Computational notebook: an antibody Fv against a bacterial carrier domain

The surface this binder covers is greasy in the middle and charged at the rim. Phenylalanines, leucines and valines form its center, acidic side chains stand around them, and a few basic ones are mixed in. It belongs to a carrier domain-containing protein from an Anaerolineae bacterium, and the binder is an antibody Fv, a paired VH and VL. The poses, contacts and rankings below all come from a computational model judging predicted interfaces; none of them is a laboratory measurement.

Target sequence: MTEEAIYGRLRTFICQELLHRPNYPLEPETSLIAGGLIDSFSLVQIGFFVEDEFQVRIPDKDFNVENLDTLQAISHYVVKALHR

Starting design, VH then VL: VH: QVQLQQSDAELVKPGASVKISCKASGYTFTYAYIHWVKQKPEQGLEWIGYINLKSGKTKYNEKFKGKATLTADKSSSTAYMQLNSLTSEDSAVYFCKMFSLDYWGQGTTLTVSS VL: DIVMTQSQKFMSTSLGNRVSVTCKASQNIGNFLAWFQQKPGQSPKTLIYSASRRASGVPDRFTGSGSGTDFTLTINNVQSEDLAEYFCQQLLSRHLTFGGGTKLEIK

Binder residues carry the prefix H: or L: and are numbered sequentially along each chain; target residues are called the target's. The target's covered face has two main helices, one with F13, Q16 and E17, the other running from F41 to E53, plus the loops holding D39, S40, R57, I58 and F63. In the starting model, H:Y33 packs on the target's F13, Q45 and D52 and hydrogen-bonds to D52. H:K59 forms a salt bridge with E51, and L:R94 forms one with D60. H:F99 packs on V44, while L:Y49 packs on D39 and F41.

Round 1 makes two changes in the heavy chain: H:F29→V in CDR-H1 and H:S100→G in CDR-H3. The design ranks lower, so the starting design remains the best design so far. H:F29 makes only slight contact with the target's E17 and H20, and H:S100 only grazes L18, S42 and Q45. The model cannot place either new residue reliably. Both changes remove side-chain atoms, which may weaken an already thin fit, but the pair cannot be separated.

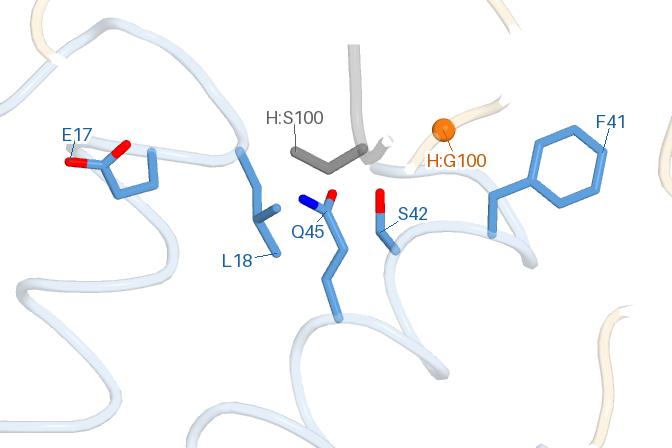
Close-up of H:S100→G, with the old side chain in gray, the new one in orange and the target's E17, L18, F41, S42 and Q45 in blue. Here and below, any dashes link polar atoms that lie close in one sampled model; the text counts only contacts that most of the models share.

Round 2 pairs H:L101→F in CDR-H3 with L:S93→N in CDR-L3. The modelled interface is essentially unchanged in rank, and the changes are not carried forward. H:L101 packs on the target's H20, whereas the phenylalanine finds no lasting partner. L:N93 stays near D60, as the serine does, and also comes near V44. Packing by H:D102 on F41 and by L:L92 on F63 disappears, yet the rank holds; the contacts don't explain why.

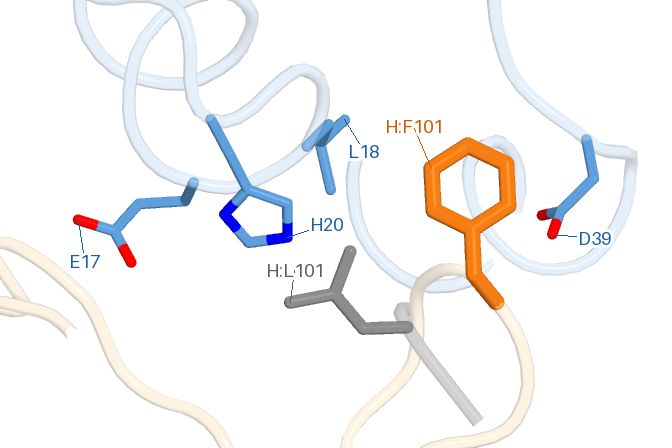
Close-up of H:L101→F with the target's E17, L18, H20 and D39.

Round 3 returns to H:S100, now H:S100→K, and adds L:L92→Y in CDR-L3. The modelled interface deteriorates, and the best design so far stands. The serine has only its light touch on the target's L18, S42 and Q45, while L:L92 packs on F63. Neither replacement settles into a dependable position. A long, charged lysine may be awkward beside L18, though the tyrosine could equally be responsible.

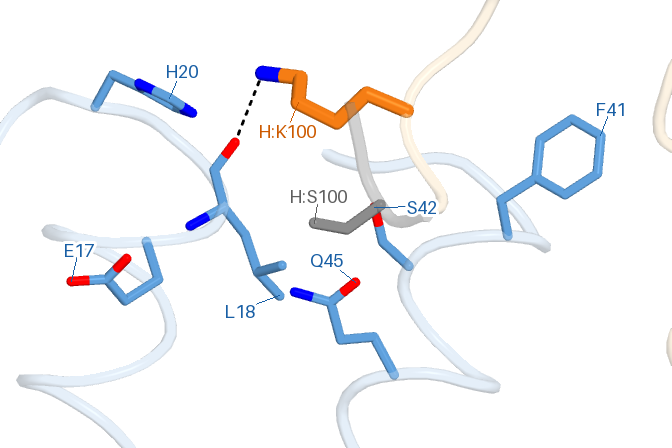
Close-up of H:S100→K with the target's E17, L18, H20, F41, S42 and Q45.

Round 4 makes three changes: H:F99→L and H:S100→N in CDR-H3, and L:Y49→R in the light-chain framework beside CDR-L2. The interface improves, and this becomes the best design so far. H:L99 packs on the target's F41 and Q45 instead of V44, and H:N100 now packs on Q45. L:R49 keeps the packing on F41 and adds a salt bridge with D39. Some packing on F41 by H:D102, L:F36 and L:T46 is lost. A positive charge facing D39 is a sensible contributor, but the three changes share the credit.

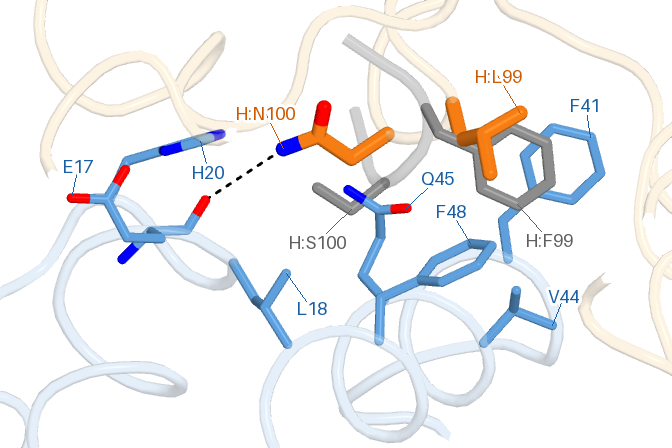
Close-up of H:F99→L and H:S100→N with the target's E17, L18, H20, F41, V44, Q45 and F48.

Round 5 changes three residues at once: H:L99→K, L:R49→N and L:R94→G, the last in CDR-L3. The result ranks far lower and is dropped. Before the changes, H:L99 packs on the target's F41 and Q45, and L:R49 pairs with D39. L:R94 packs on V44, F48 and F63, hydrogen-bonds to the backbone of I58 and forms a salt bridge with D60, despite lying near the like-charged R57. None of the three new residues has a reliable modelled position. Two positive charges that face acids are gone and a new one sits in a greasy spot, a likely but unseparated set of causes.

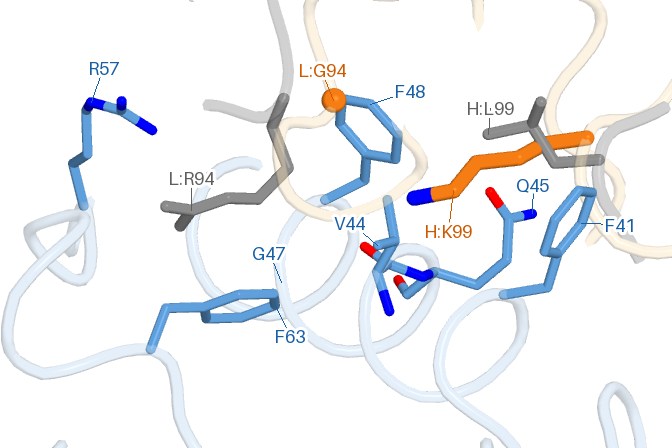
Close-up of L:R94→G and H:L99→K, laid onto the earlier design's pose, with the target's F41, V44, Q45, G47, F48, R57 and F63.

Round 6 tries H:Y33→V in CDR-H1 together with L:S93→W. These changes are expected to hurt, and the round 4 design stays in place. H:Y33 packs on the target's F13 and F48 and hydrogen-bonds to D52; the valine keeps only the packing on F48. L:W93 packs on D60, but the backbone hydrogen bond from L:S93 to R57 is gone. H:K57 also loses its contacts with D52. Valine has neither ring nor hydroxyl, which plausibly accounts for part of the loss.

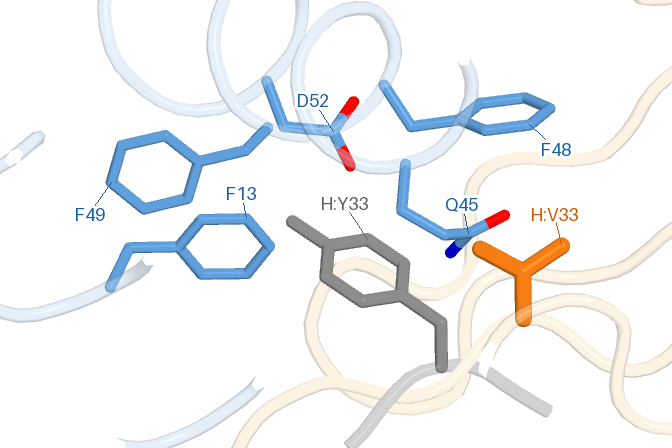
Close-up of H:Y33→V with the target's F13, Q45, F48, F49 and D52.

Round 7 combines H:Y33→F with L:R94→K. The design falls far down the ranking, and neither change is kept. H:F33 still packs well, on the target's F13, Q45, F48 and F49, but its hydrogen bond to D52 is lost, though H:N52 gains one there. L:K94 packs on G47 and F48 without the arginine's salt bridge to D60 or its bond to the backbone of I58. Lost polar contacts probably matter here, since the ring at H:33 remains.

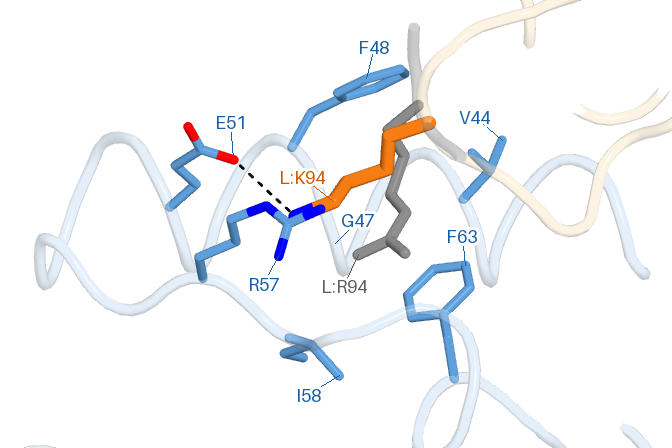
Close-up of L:R94→K with the target's V44, G47, F48, E51, R57, I58 and F63.

Round 8 stays in the light chain, with L:F32→L in CDR-L1 and L:S50→K in CDR-L2. Its predicted interface is far worse, so the best design so far is unchanged. L:F32 packs on the target's S40, L43, V44 and F63, and L:S50 hydrogen-bonds to S40, both side chain and backbone. The model gives no trustworthy placement for either new residue. Lysine is much bulkier than serine and may crowd this spot, but the smaller leucine could also be at fault.

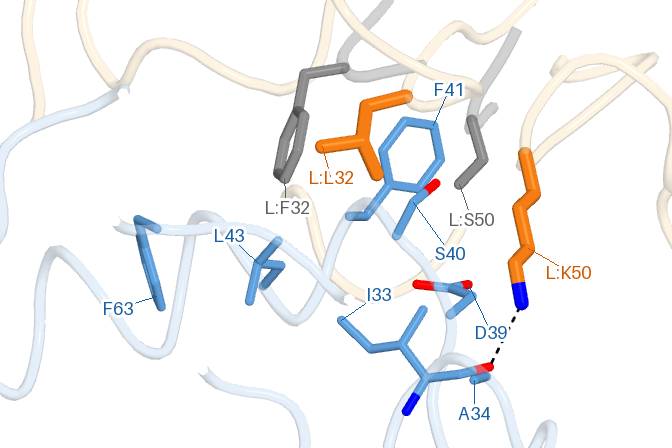
Close-up of L:F32→L and L:S50→K with the target's I33, A34, D39, S40, F41, L43 and F63.

Round 9 places two tyrosines in the heavy chain: H:T28→Y in CDR-H1 and H:N52→Y in CDR-H2. The modelled interface improves, and both changes are carried forward. H:T28 has no stable partner, whereas H:Y28 forms a backbone hydrogen bond to the target's Q16. H:N52 only brushes D52; H:Y52 packs on it and hydrogen-bonds to E53. The pose shifts, H:Y27 gains contacts with Q16, and H:H35 and H:Y50 lose packing on F48. Tyrosine offers both a broad ring and a hydroxyl, which suits this mixed surface, though the shift blurs each change's share.

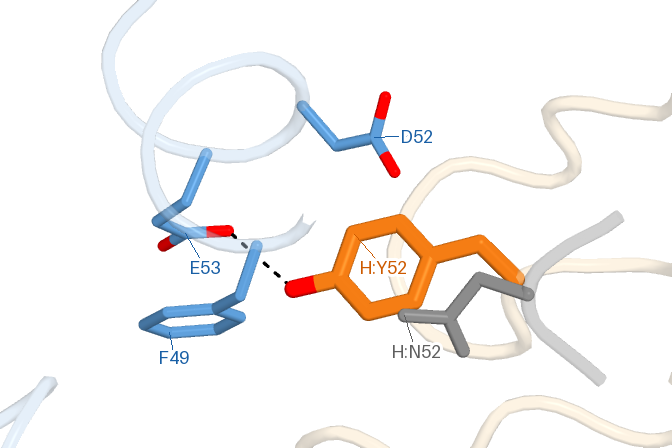
Close-up of H:N52→Y with the target's F49, D52 and E53.

Round 10 changes L:N31→D in CDR-L1 and L:H95→Q in CDR-L3. The design ranks higher and becomes the best design so far. Direct contacts offer little explanation: residue 31 stays only near the target's S40 before and after, and residue 95 has no steady contact in either form. Elsewhere, H:Y33 gains packing on F48 and a hydrogen bond to its backbone, while H:Y28 trades its backbone hydrogen bond to Q16 for packing on it. The cause remains open.

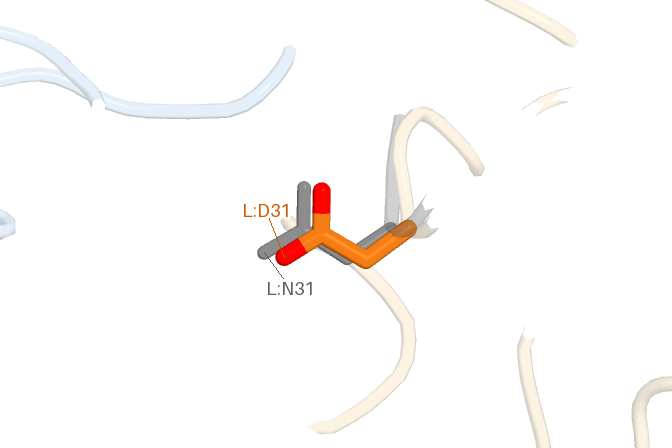
Close-up of L:N31→D, with the old binder laid onto the new pose and no target residue near enough to be drawn.

Round 11 introduces H:L99→V and L:R53→T, the latter in CDR-L2. Together they are expected to hurt badly, and the round 10 design is retained. H:L99 packs on the target's F41 and Q45, but the valine keeps only Q45. L:R53 hydrogen-bonds to the backbone of G36, while the threonine has no steady contact. Both side chains are shorter than those they replace, so lost reach is a reasonable guess.

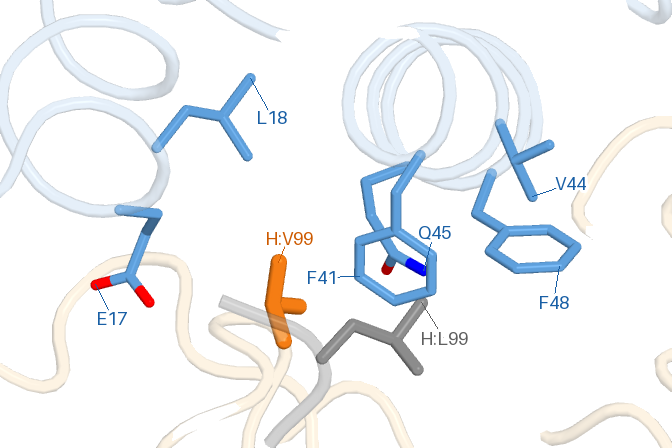
Close-up of H:L99→V with the target's E17, L18, F41, V44, Q45 and F48.

Round 12 brings H:Y28→D, H:N100→S and L:R53→K. The modelled interface deteriorates sharply, and nothing is carried forward. H:D28 still packs on the target's Q16 and adds a backbone hydrogen bond to it. H:S100 keeps the asparagine's bond to the backbone of E17 and adds a backbone one to Q45. L:K53, however, loses the bond to the backbone of G36, and L:F32 loses I33 and V65. An added negative charge near E17 may be unfavorable, but the local contacts don't account for so large a drop.

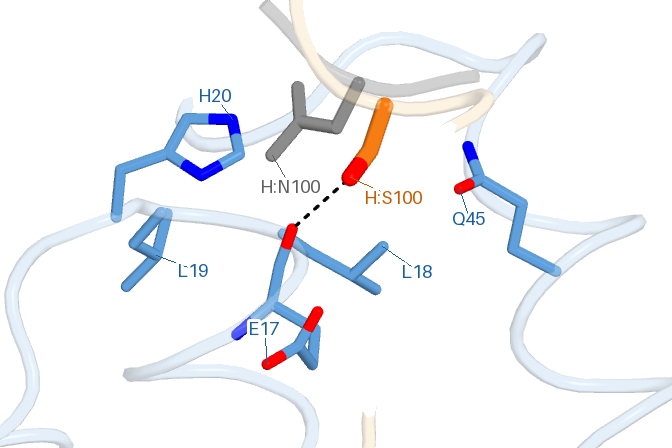
Close-up of H:N100→S with the target's E17, L18, L19, H20 and Q45.

Round 13 alters H:K54→Y in CDR-H2, H:N100→T and L:R49→Y. The trio ranks lower, leaving the best design so far as it was. H:K54 forms a salt bridge with the target's E53, even with R9 nearby, and H:Y54 makes only passing contact there. H:T100 loses the hydrogen bond to the backbone of E17. L:Y49 still packs on D39 and F41 but cannot form the salt bridge with D39. Losing two positive charges opposite acids fits the decline, without proving which change matters most.

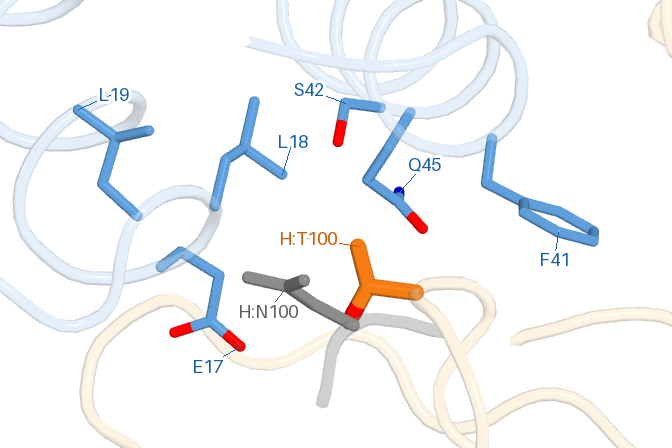
Close-up of H:N100→T with the target's E17, L18, L19, F41, S42 and Q45.

Round 14 joins H:M98→L in CDR-H3 with L:F32→L. The interface is predicted to be worse, and the changes are set aside. H:M98 only skims the target's E17, and H:L98 only skims H20. L:F32 packs on I33, S40, L43 and V65; the leucine packs on S40, F41 and V44 instead. Leucine lacks the flat aromatic ring, which may explain the lost reach to I33 and V65, though H:Y33 also loses its bond to the backbone of F48.

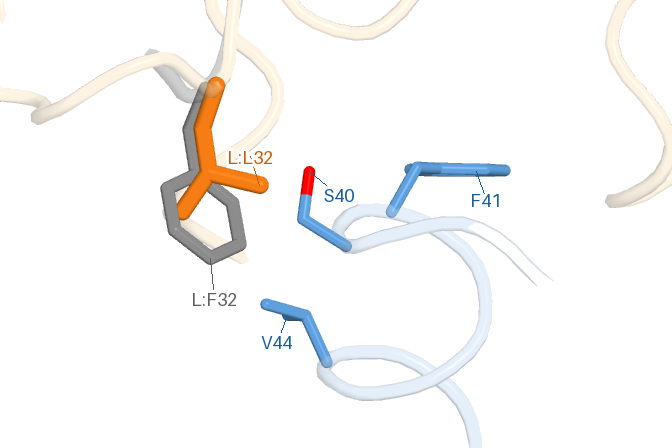
Close-up of L:F32→L, with the old binder laid onto the new pose, and the target's S40, F41 and V44.

Round 15 tests H:Y33→L alongside L:F32→M. The design ranks far lower, and the best design so far holds its place. H:Y33 packs on the target's F13, F48, F49 and D52, and hydrogen-bonds to D52 and to the backbones of F48 and F49. L:F32 packs on I33, S40, L43 and V65. Neither new side chain is placed with confidence. Both changes give up an aromatic ring, and leucine also lacks tyrosine's hydroxyl; either loss could contribute.

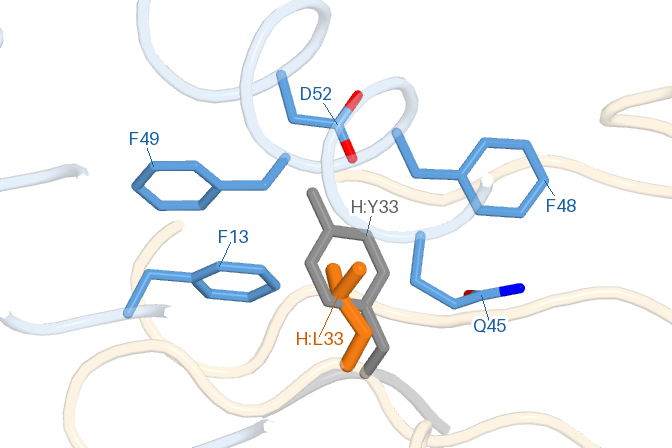
Close-up of H:Y33→L with the target's F13, Q45, F48, F49 and D52.

Round 16 changes H:Y27→M and H:Y31→L in CDR-H1, plus L:S93→I. The predicted interface is far weaker, and all three changes are left out. H:Y27 packs on the target's H20 and hydrogen-bonds to the backbone of Q16, but the methionine has no steady contact. H:Y31 packs on T12, F13, E17 and F49, and the leucine retains only F13 and E17. L:I93 gains packing on D60. Two lost tyrosines, each with a ring and a polar hydroxyl, are the likelier problem.

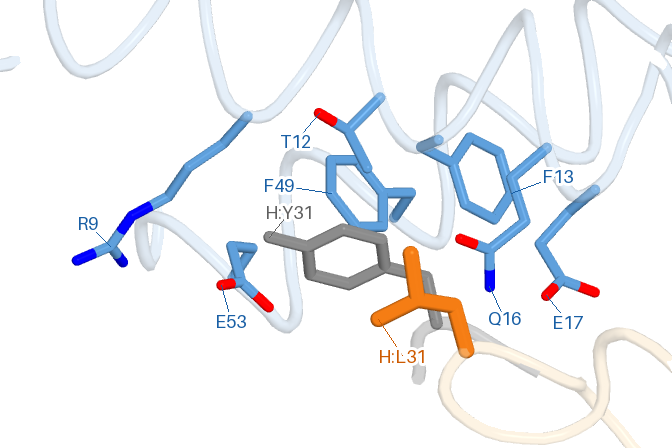
Close-up of H:Y31→L with the target's R9, T12, F13, Q16, E17, F49 and E53.

Round 17 makes H:Y28→N and L:R49→K. The design is ranked far lower, and the round 10 design still leads. L:K49 preserves the arginine's packing on the target's D39 and F41 and its salt bridge with D39. H:Y28 packs on Q16, while H:N28 only lightly touches Q16 and E17. The smaller side chain at H:28 may therefore cost something, but L:F32 also loses I33 and V65, and the size of the drop is not fully explained.

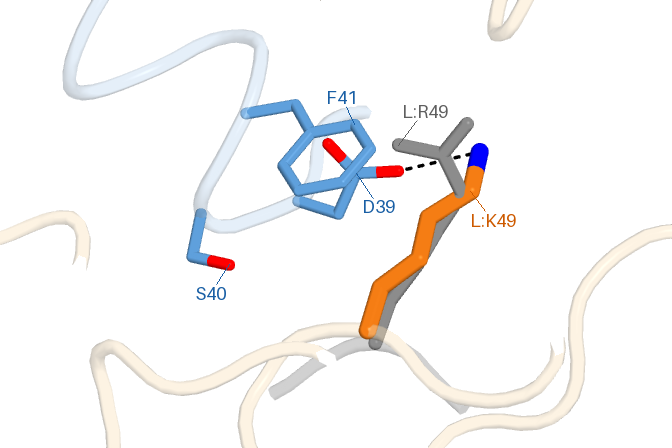
Close-up of L:R49→K, with the old binder laid onto the new pose, and the target's D39, S40 and F41.

The best design overall is the one from round 10, predicted to be far better than the start. It combines the changes of rounds 4, 9 and 10.

Best design, VH then VL: VH: QVQLQQSDAELVKPGASVKISCKASGYYFTYAYIHWVKQKPEQGLEWIGYIYLKSGKTKYNEKFKGKATLTADKSSSTAYMQLNSLTSEDSAVYFCKMLNLDYWGQGTTLTVSS VL: DIVMTQSQKFMSTSLGNRVSVTCKASQNIGDFLAWFQQKPGQSPKTLIRSASRRASGVPDRFTGSGSGTDFTLTINNVQSEDLAEYFCQQLLSRQLTFGGGTKLEIK

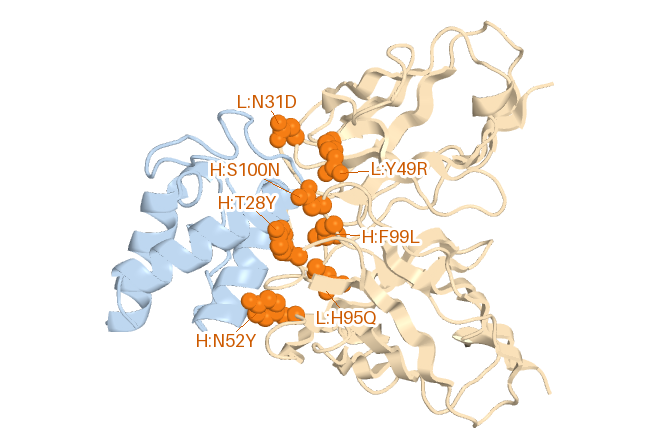
The whole complex, with the target in pale blue, the binder in pale orange and the side chains that differ from the start as orange spheres.

What this target wants, as far as the predictions show, is aromatic residues with hydroxyls over its helices and positive charges opposite its acids. H:Y33 is the clearest case: valine, phenylalanine and leucine all accompany losses, and the phenylalanine result suggests that the ring alone is not enough. Tyrosines are also favored at H:27, H:28, H:31 and H:52, where they meet the target's H20, Q16, F13, F49, D52 and E53. At L:32 the predictions favor phenylalanine over leucine or methionine against the patch around I33, L43 and V65.

Among the charged positions, H:K54 faces E53, H:K57 faces D52, H:K59 faces E51, L:R49 faces D39 and L:R94 faces D60. Arginine looks preferable at L:94, where lysine loses key contacts, and at L:53, where it reaches the backbone of G36. At L:49 lysine keeps the same contacts, so its poor showing beside another change leaves arginine's advantage uncertain. In CDR-H3, a medium-sized greasy leucine at H:99 and a small polar asparagine at H:100 are favored. The predictions advise against lysine at either of those two positions, against shortening the side chains that reach the target, and against giving up a tyrosine hydroxyl or a charge that already has a partner. Because every round changes at least two residues, these remain leanings rather than proven rules, and whether any of these designs truly binds is unknown.